# Fitting a nanobody to a plasmid maintenance system killer protein

A protein surface crowded with charges poses a chemical problem. Its polar groups are already well served by water, so a binder must repay the cost of displacing that water through hydrogen bonds, salt bridges or buried nonpolar surface. The site considered here, on the plasmid maintenance system killer protein from Corynebacterium, consisted largely of loops that mixed acidic, basic and hydrophobic side chains. Every structure and binding outcome below was computed, and none was measured in an assay.

Target sequence: MEFRRNSLRRFHTNGVPPKYIPPELRAAARRKLVMIARATNINDLRIPPANHLERLSGNLDGYYSIRVNAQWRIIFIWTEKGAVDVEFTDYHH

Starting nanobody: QVQLVESGGGLVQAEGSLRLSCLVSGDISGLKAMGWYRQAPGKQREFVARILRNGNTLYADSVRGRFTISKDNSKKTLYLQMGSLQPEDTAVYYCRLTTNDYYWGQGTQVTVSS

This is the structural model for those sequences.
């Protein structure tokens, strides 16, 4: 599992929260990162349904996302070696 | 099998420019993205720029407005045009290709002197 930013990787591995992630979302974001890291198939991420796994279009064509809340998502490219370019983002259409 | 060969690195003065090239060979069926990463001595490899299969681009904040990623499909070549170079840009630059797997080049050294 590979991250877009070193600060997000440190958050996943060491629990050091990056400043750009709102404090109220840090626990949920880290739980979602663990789900992505443990997935062996993209469809594992359809559970729980609250993930709202979707394939993105437009500027992020080729990415998947799962929701952290109504505004924030974790996005990534899926490969057979797992997720790459993992990023926490304020996703707006 | 996919092979990636970087070129165009070298020594350049601060505020200078370089253009990196990455020649791609082999089967790239299912291409999702191509990109550039860099690793400075004693630091972890970091994302620089990415181009998606639809042509859309993404940049690290530290290089936005100074670097431009592009590709030439006919030459199977990925480019990184680097402008306004600073000593902090000194690193080994790696080409990366992402399909259903991912592949790295061997890297090319960029050194920016003050």
């Amino acid at each position: 599992m590979e991250f877009r930013r070193n600060s997000l990787r440190r958050f996943h591995t060491n629990g050091v929260p990056p400043k750009y992630i709102p404090p109220e979302l840090r626990a949920a974001a880290r739980r979602k990162l663990v789900m992505i890291a443990r997935a062996t198939n993209i469809n594992d991420l359809r559970i729980p349904p609250a993930n709202h796994l979707e394939r993105l279009s437009g500027n992020l064509d080729g990415y998947y996302s799962i929701r952290v809340n109504a505004q924030w998502r974790i996005i990534f490219i899926w490969t057979e070696k797992g997720a790459v370019d993992v990023e926490f983002t304020d996703y707006h259409h | 099998q996919v092979q990636l060969v970087e070129s165009g690195g070298g020594l350049v003065q601060a505020e200078g420019s370089l253009r990196l090239s990455c020649l791609v060979s082999g089967d790239i069926s299912g291409l999702k993205a191509m990109g550039w990463y860099r690793q400075a001595p004693g630091k972890q490899r970091e994302f620089v720029a990415r181009i998606l299969r639809n042509g859309n681009t993404l940049y690290a904040d530290s290089v936005r407005g100074r670097f431009t990623i592009s590709k030439d499909n006919s030459k199977k070549t990925l480019y990184l045009q680097m402008g306004s170079l600073q000593p902090e840009d000194t690193a080994v630059y790696y080409c990366r290709l992402t399909t259903n797997d991912y592949y790295w080049g061997q890297g090319t050294q960029v050194t920016v002197s003050s």

Residues are numbered sequentially along each chain, not by an antibody scheme. The nanobody contacted the target through all three complementarity-determining regions (CDRs) and part of its framework. Each mutant was made from, and compared with, the best design so far, called the parent.

## R53N

R53, in the binder's CDR2, formed a salt bridge with target D61 while lying near the like charge of target R55. Basically, R53N pushed predicted binding downward. The mutant had no reliable pose, so its contacts were unknown. The salt bridge may have outweighed the repulsion in this parent, and a short, neutral asparagine could not have replaced it.

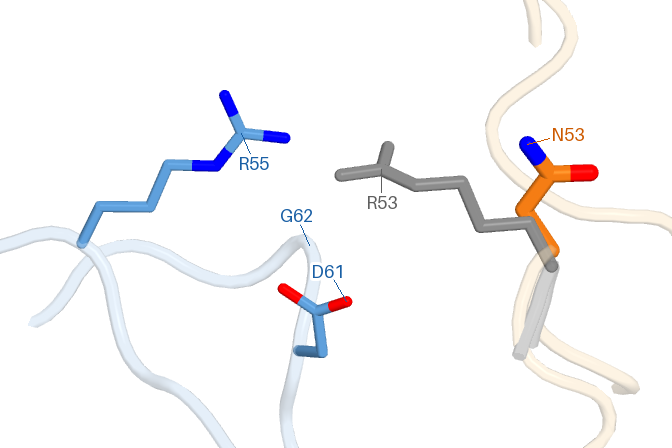
R53N is shown near target R55, D61 and G62, with the old side chain in gray, the new one in orange and target residues in blue. Here and below, any dashes link polar atoms that lie close in one sampled model; the text goes by what most predictions agree on, which may be fewer bonds.

## R50Y

Binder R50, also in CDR2, packed against target D85 and formed a salt bridge with it, close to the positive target R4. The predicted effect of R50Y on binding, judged against the parent, was a reduction. No trustworthy pose emerged, leaving open whether the lost charge or the rigid ring was responsible.

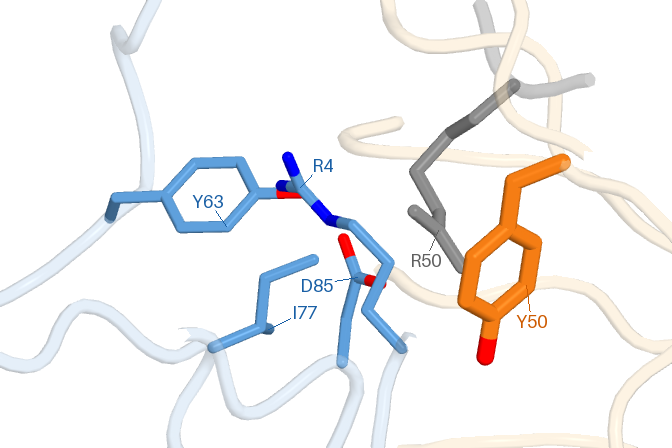
R50Y is shown with target R4, Y63, I77 and D85.

## L52Y

L52, in the binder's CDR2, rested on a hydrophobic patch formed by target L60 and Y63. The model suggested that L52Y left affinity far lower than before. The mutant could not be placed with confidence, but a plausible reading is that tyrosine was too large for the space leucine filled.

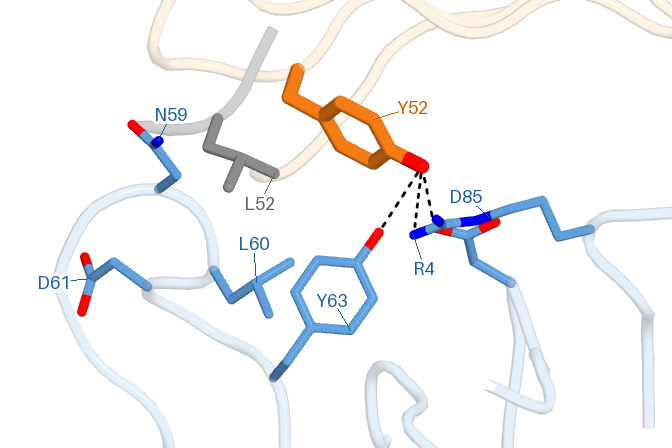
L52Y is shown among target R4, N59, L60, D61, Y63 and D85.

## Y102G

In CDR3, binder Y102 hydrogen-bonded to target E2 and packed against E2, K81 and V84. Basically, Y102G drove computed binding down. The pose was uncertain, though glycine has no side chain with which to cover that surface, and it may also have loosened the loop.

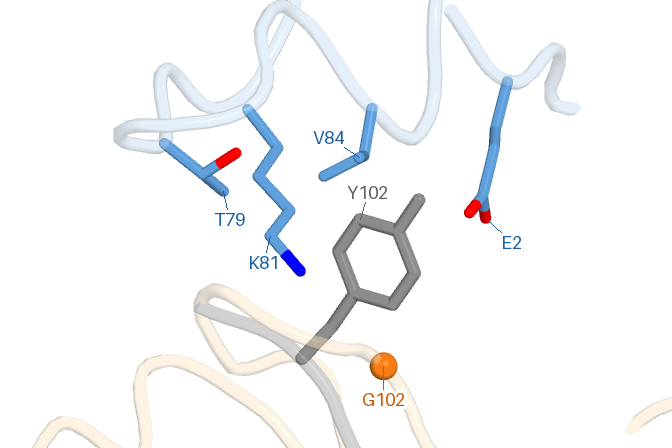
Y102G is shown with target E2, T79, K81 and V84.

## Y102T

Y102T exchanged the same tyrosine, which spanned target E2, K81 and V84, for a small branched residue. Its predicted effect on binding was a large reduction. Without a dependable pose, one can only infer that threonine's hydroxyl sat too near the backbone to stand in for tyrosine's. Why it fared worse than glycine was unclear.

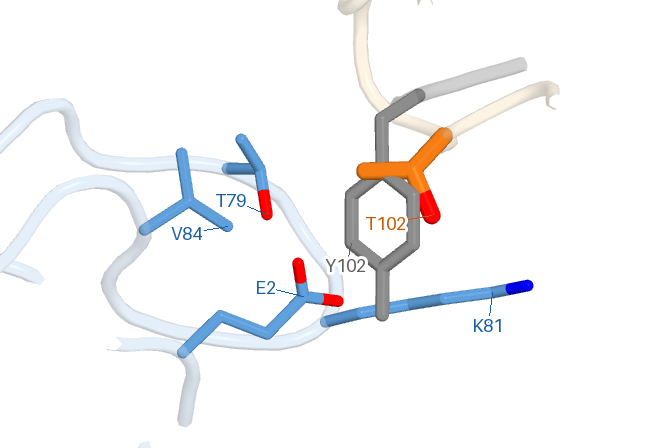
Y102T is shown beside target E2, T79, K81 and V84.

## Y102F

Y102F kept the ring that lay against target E2, K81 and V84 and removed only the hydroxyl, the likely hydrogen-bond donor to E2. The model suggested that this left affinity lower than the parent's. The pose was again unresolved, but so small a change implied that the hydroxyl contributed something beyond the ring.

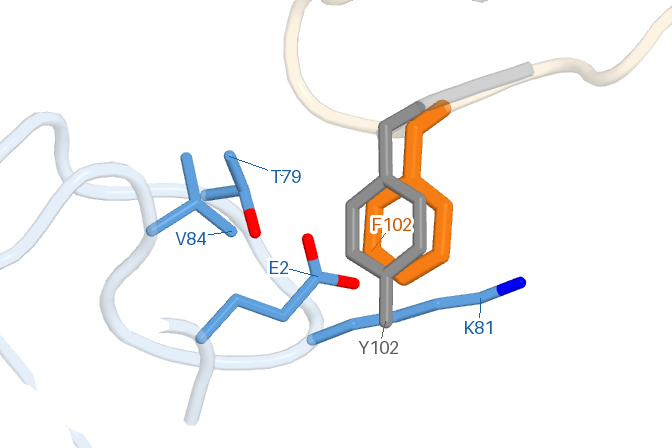
Y102F is shown near target E2, T79, K81 and V84.

## Y102R

Y102R put a positive charge where the binder's tyrosine had hydrogen-bonded to the acidic target E2. Basically, the mutation moved predicted binding downward, and it gave no credible pose. Arginine could in principle have paired with E2, but it would also have been near the positive target K81 and would have lacked the ring's packing surface.

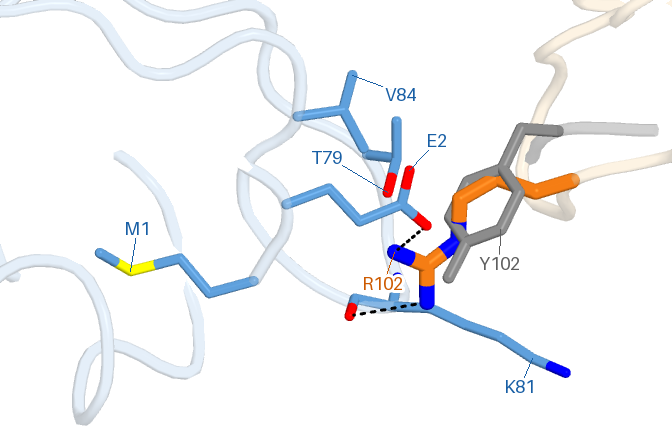
Y102R is shown with target M1, E2, T79, K81 and V84.

## L52W

L52W placed the largest side chain where the binder's leucine had touched target L60 and Y63. The computed effect on binding was a steep reduction. No firm pose was found. With both tyrosine and tryptophan faring badly, limited room seemed the simplest explanation.

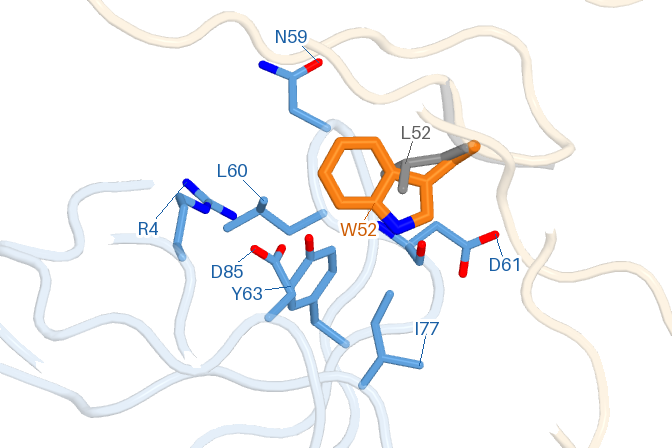
L52W is laid onto the parent's pose, among target R4, N59, L60, D61, Y63, I77 and D85.

## R50V

R50V replaced the binder arginine that paired with target D85, near R4, with a small hydrophobic residue. The model suggested that affinity stayed about where it was. V50 only grazed D85, but binder Y37 gained a hydrogen bond to it and binder R96 a salt bridge. R96 also packed on target V84, while its bridge to target E2 and Y102's hydrogen bond to E2 disappeared. Neighbors apparently compensated for the arginine, so its salt bridge was replaceable. The starting design remained the parent.

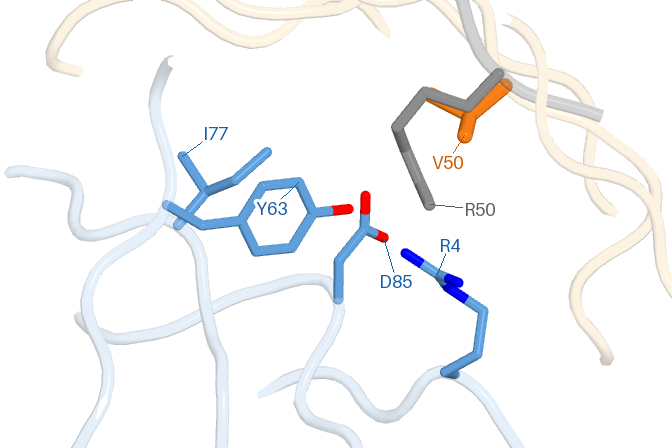
R50V is shown with target R4, Y63, I77 and D85.

## L58M

Binder L58, in CDR2, packed against target Y63. Basically, L58M moved predicted binding neither up nor down, and it was not kept. Methionine also lay against Y63, presumably because a flexible nonpolar chain of similar size could do the same job.

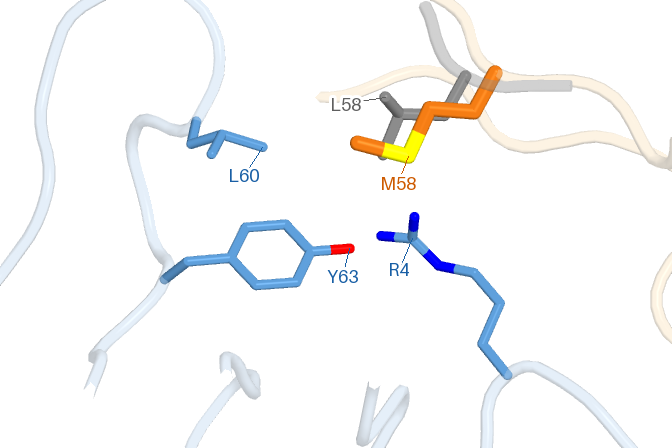
L58M is shown beside target R4, L60 and Y63.

## N56Y

N56, in the binder's CDR2, hydrogen-bonded to the backbone of target G58 and to target N59, against which it also packed. The predicted effect of N56Y on binding was a large improvement, and this mutant became the parent.

Y56 gave up both hydrogen bonds but packed on N59 and L60. Binder N54 gained a hydrogen bond to the N59 backbone, and binder R53 no longer sat close to target R55. The ring probably helped by covering hydrophobic surface that asparagine could not reach, while N54 satisfied the loop's backbone.

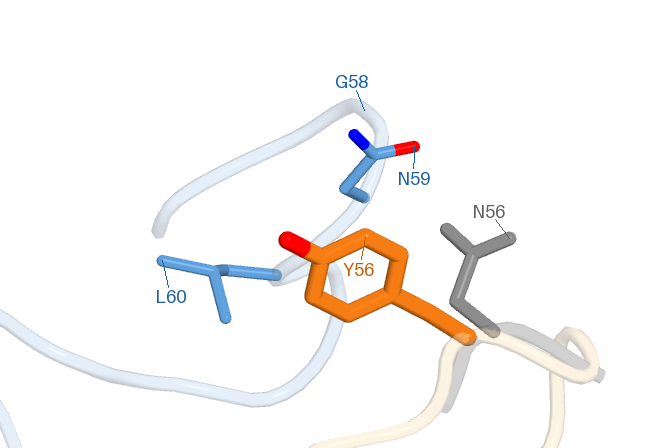
N56Y is shown with target G58, N59 and L60.

## R50L

In the new parent, binder R50 still paired with target D85 near the like-charged R4. The model suggested that R50L left affinity higher than before, and it was carried forward alongside N56Y.

L50 made only glancing contact with target Y63 and D85. The backbone of binder R45 gained a hydrogen bond to target N6, while binder Q44 lost its bond to target R9 and binder R96 its bridge to target E2. Relief of repulsion from R4, without adding a bulky ring, may explain the gain. Valine had also removed the charge with no net benefit, but it was smaller and was tried in a different parent.

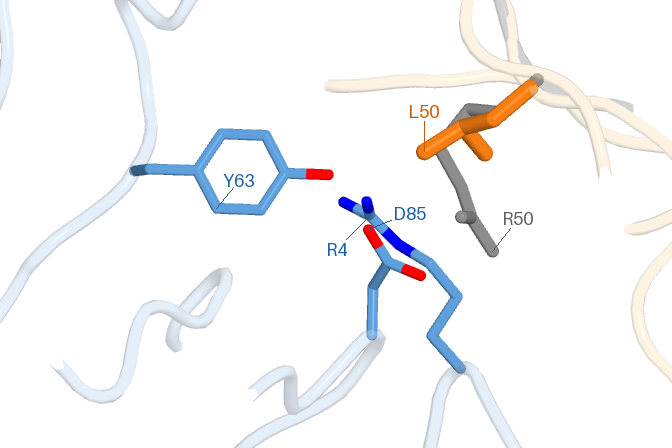
R50L is shown near target R4, Y63 and D85.

## Y56A

Y56A trimmed to a methyl group the binder tyrosine that covered target N59 and L60. Basically, it pushed predicted binding sharply downward. Alanine still touched N59 but not L60, binder N54 lost its bond to the N59 backbone, and binder R53 again approached target R55. These changes supported the idea that the ring's reach mattered.

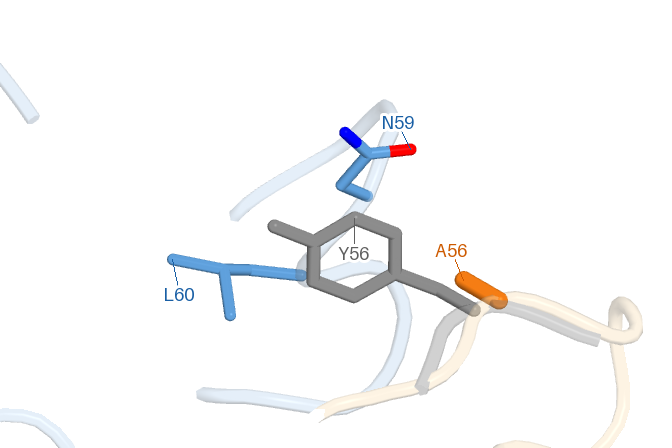
Y56A is shown with target N59 and L60.

## Y56G

Y56G removed that side chain entirely from target N59 and L60. The computed effect, judged against the parent, was a large reduction in binding. Glycine scarcely reached N59, and binder N54 again lost its bond to the N59 backbone. Binder L58 settled against target Y63, evidently too little to make up for the ring.

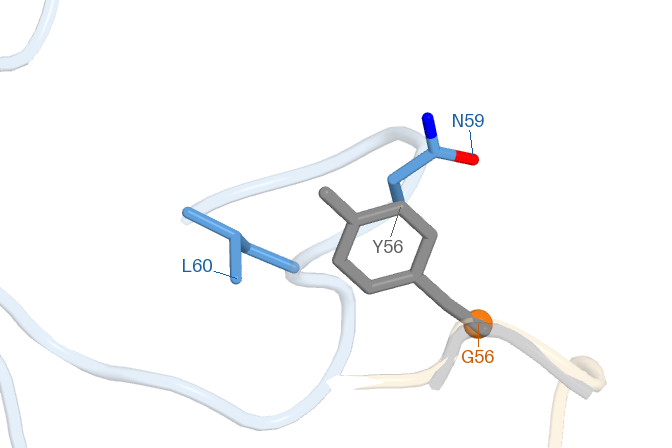
Y56G is shown beside target N59 and L60.

## L58Y

In this parent, binder L58 only brushed target R4, Y63 and D85. The model suggested that L58Y left affinity far lower than before. The tyrosine packed on target R4 and L60, but binder L52 lost its contact with L60, and the hydrogen bonds from binder N54 to target N59 and binder R45 to target N6 vanished. The ring seemed to win its contacts by displacing more useful ones.

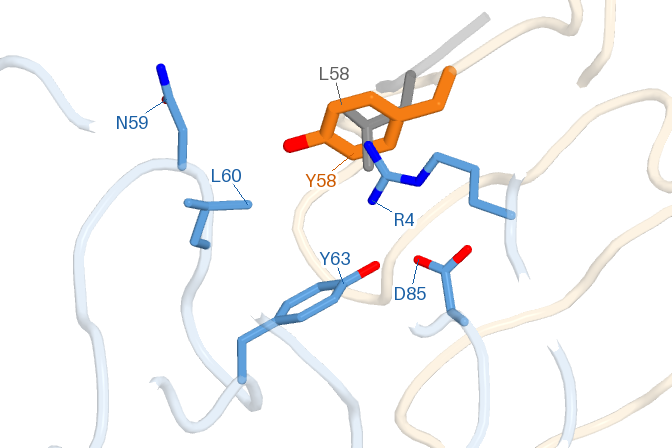
L58Y is shown among target R4, N59, L60, Y63 and D85.

## L50H

Binder L50 lay lightly against target Y63 and D85. Basically, L50H sent predicted binding steeply down. Histidine nonetheless packed on D85 and hydrogen-bonded to it. Binder Q44 regained its bond to target R9, and binder R53 bridged to target D61, though again near R55. The bond from binder R45 to target N6 was lost.

These contacts did not readily explain so large a drop. Burying a polar ring may have cost more than it returned, which would also fit the result with tyrosine here.

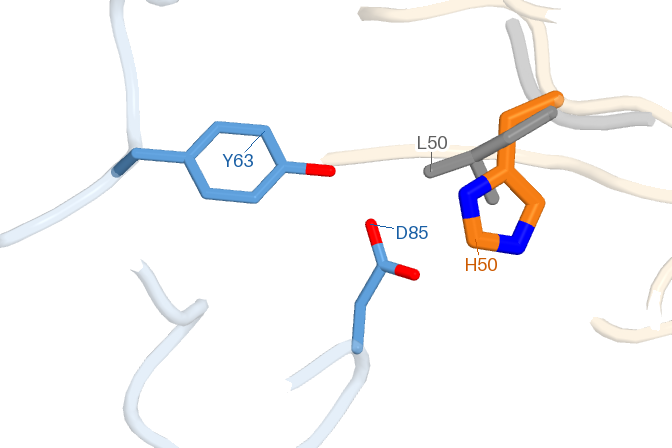
L50H is shown with target Y63 and D85.

## L52I

L52I swapped the binder leucine on target L60 and Y63 for its isomer. The predicted effect on binding was a reduction. Isoleucine touched the same two residues, so the contacts offered no explanation. Branching nearer the backbone may have spoiled a close fit, consistent with the poor tolerance of larger residues here.

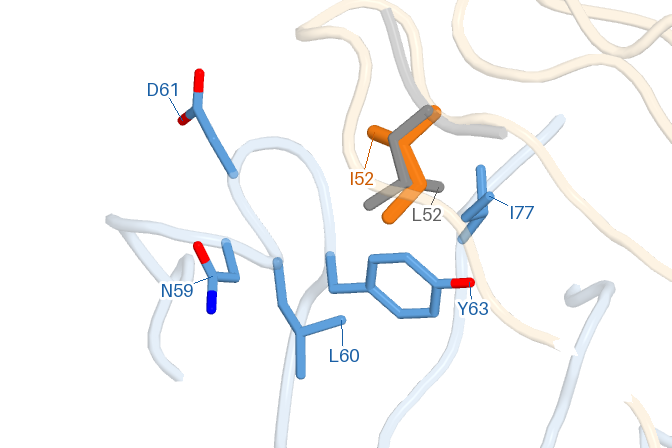
L52I is shown among target N59, L60, D61, Y63 and I77.

## T98V

Binder T98, in CDR3, made marginal contact with target I77, T79 and V84. The model suggested that T98V left affinity essentially unchanged, and the parent was retained. Valine packed on V84, and binder Y37, Q44 and E46 gained hydrogen bonds to target E2, R9 and N6, respectively. Meanwhile, binder R45 lost its bond to N6, binder N100 its backbone bond to target E80, and binder D101 its packing on target K81. Gains and losses apparently canceled.

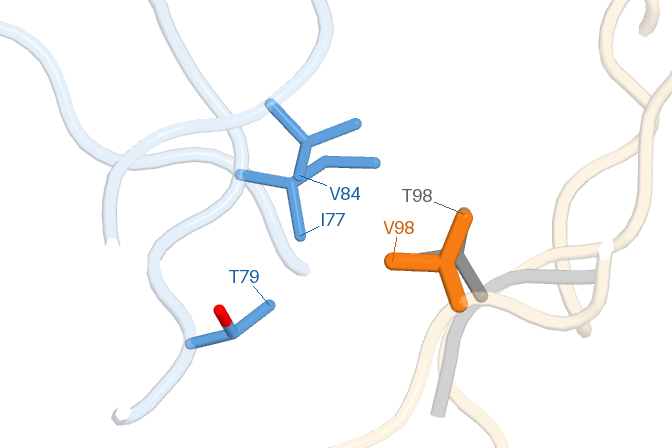
T98V is shown with target I77, T79 and V84.

## The design with N56Y and R50L

The best design carried N56Y and R50L. It had a confidently modelled interface and was predicted to bind far better than the starting nanobody.

Final sequence: QVQLVESGGGLVQAEGSLRLSCLVSGDISGLKAMGWYRQAPGKQREFVALILRNGYTLYADSVRGRFTISKDNSKKTLYLQMGSLQPEDTAVYYCRLTTNDYYWGQGTQVTVSS

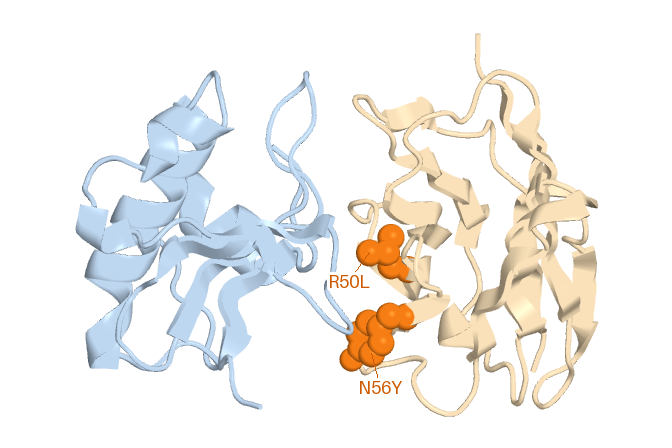
The final complex is shown with the target in pale blue, the binder in pale orange and the side chains that differ from the start as orange spheres.

## What the target wants from a binder

The predictions favored well-fitted packing around target N59, L60 and Y63. Binder position 56 did best with a tyrosine reaching N59 and L60, and position 52 with leucine on L60 and Y63, while binder N54 hydrogen-bonded to the backbone of target G58 and N59. Aliphatic side chains suited the neighboring positions, with leucine at 50 and either leucine or methionine at 58.

In CDR3, the predictions favored tyrosine at 102, packed on target E2, K81 and V84, although its hydrogen bond to E2 was absent from the final model. Beside it, binder D101 paired with target K81, and binder N100 bonded backbone to backbone with target E80. Binder K32 engaged target I77 and the W78 backbone, and framework R45 and F47 met target N6 and R4. These supporting residues were never mutated, so their importance was inferred from structure alone. Arginine was preferred to asparagine at 53, though its salt bridge did not persist.

The changes to avoid were aromatic rings at 50, 52 or 58, isoleucine at 52, very small residues at 56 and replacement of Y102. An added hydrogen bond or salt bridge was no guarantee of better predicted binding, and both retained mutations gave up direct polar contacts.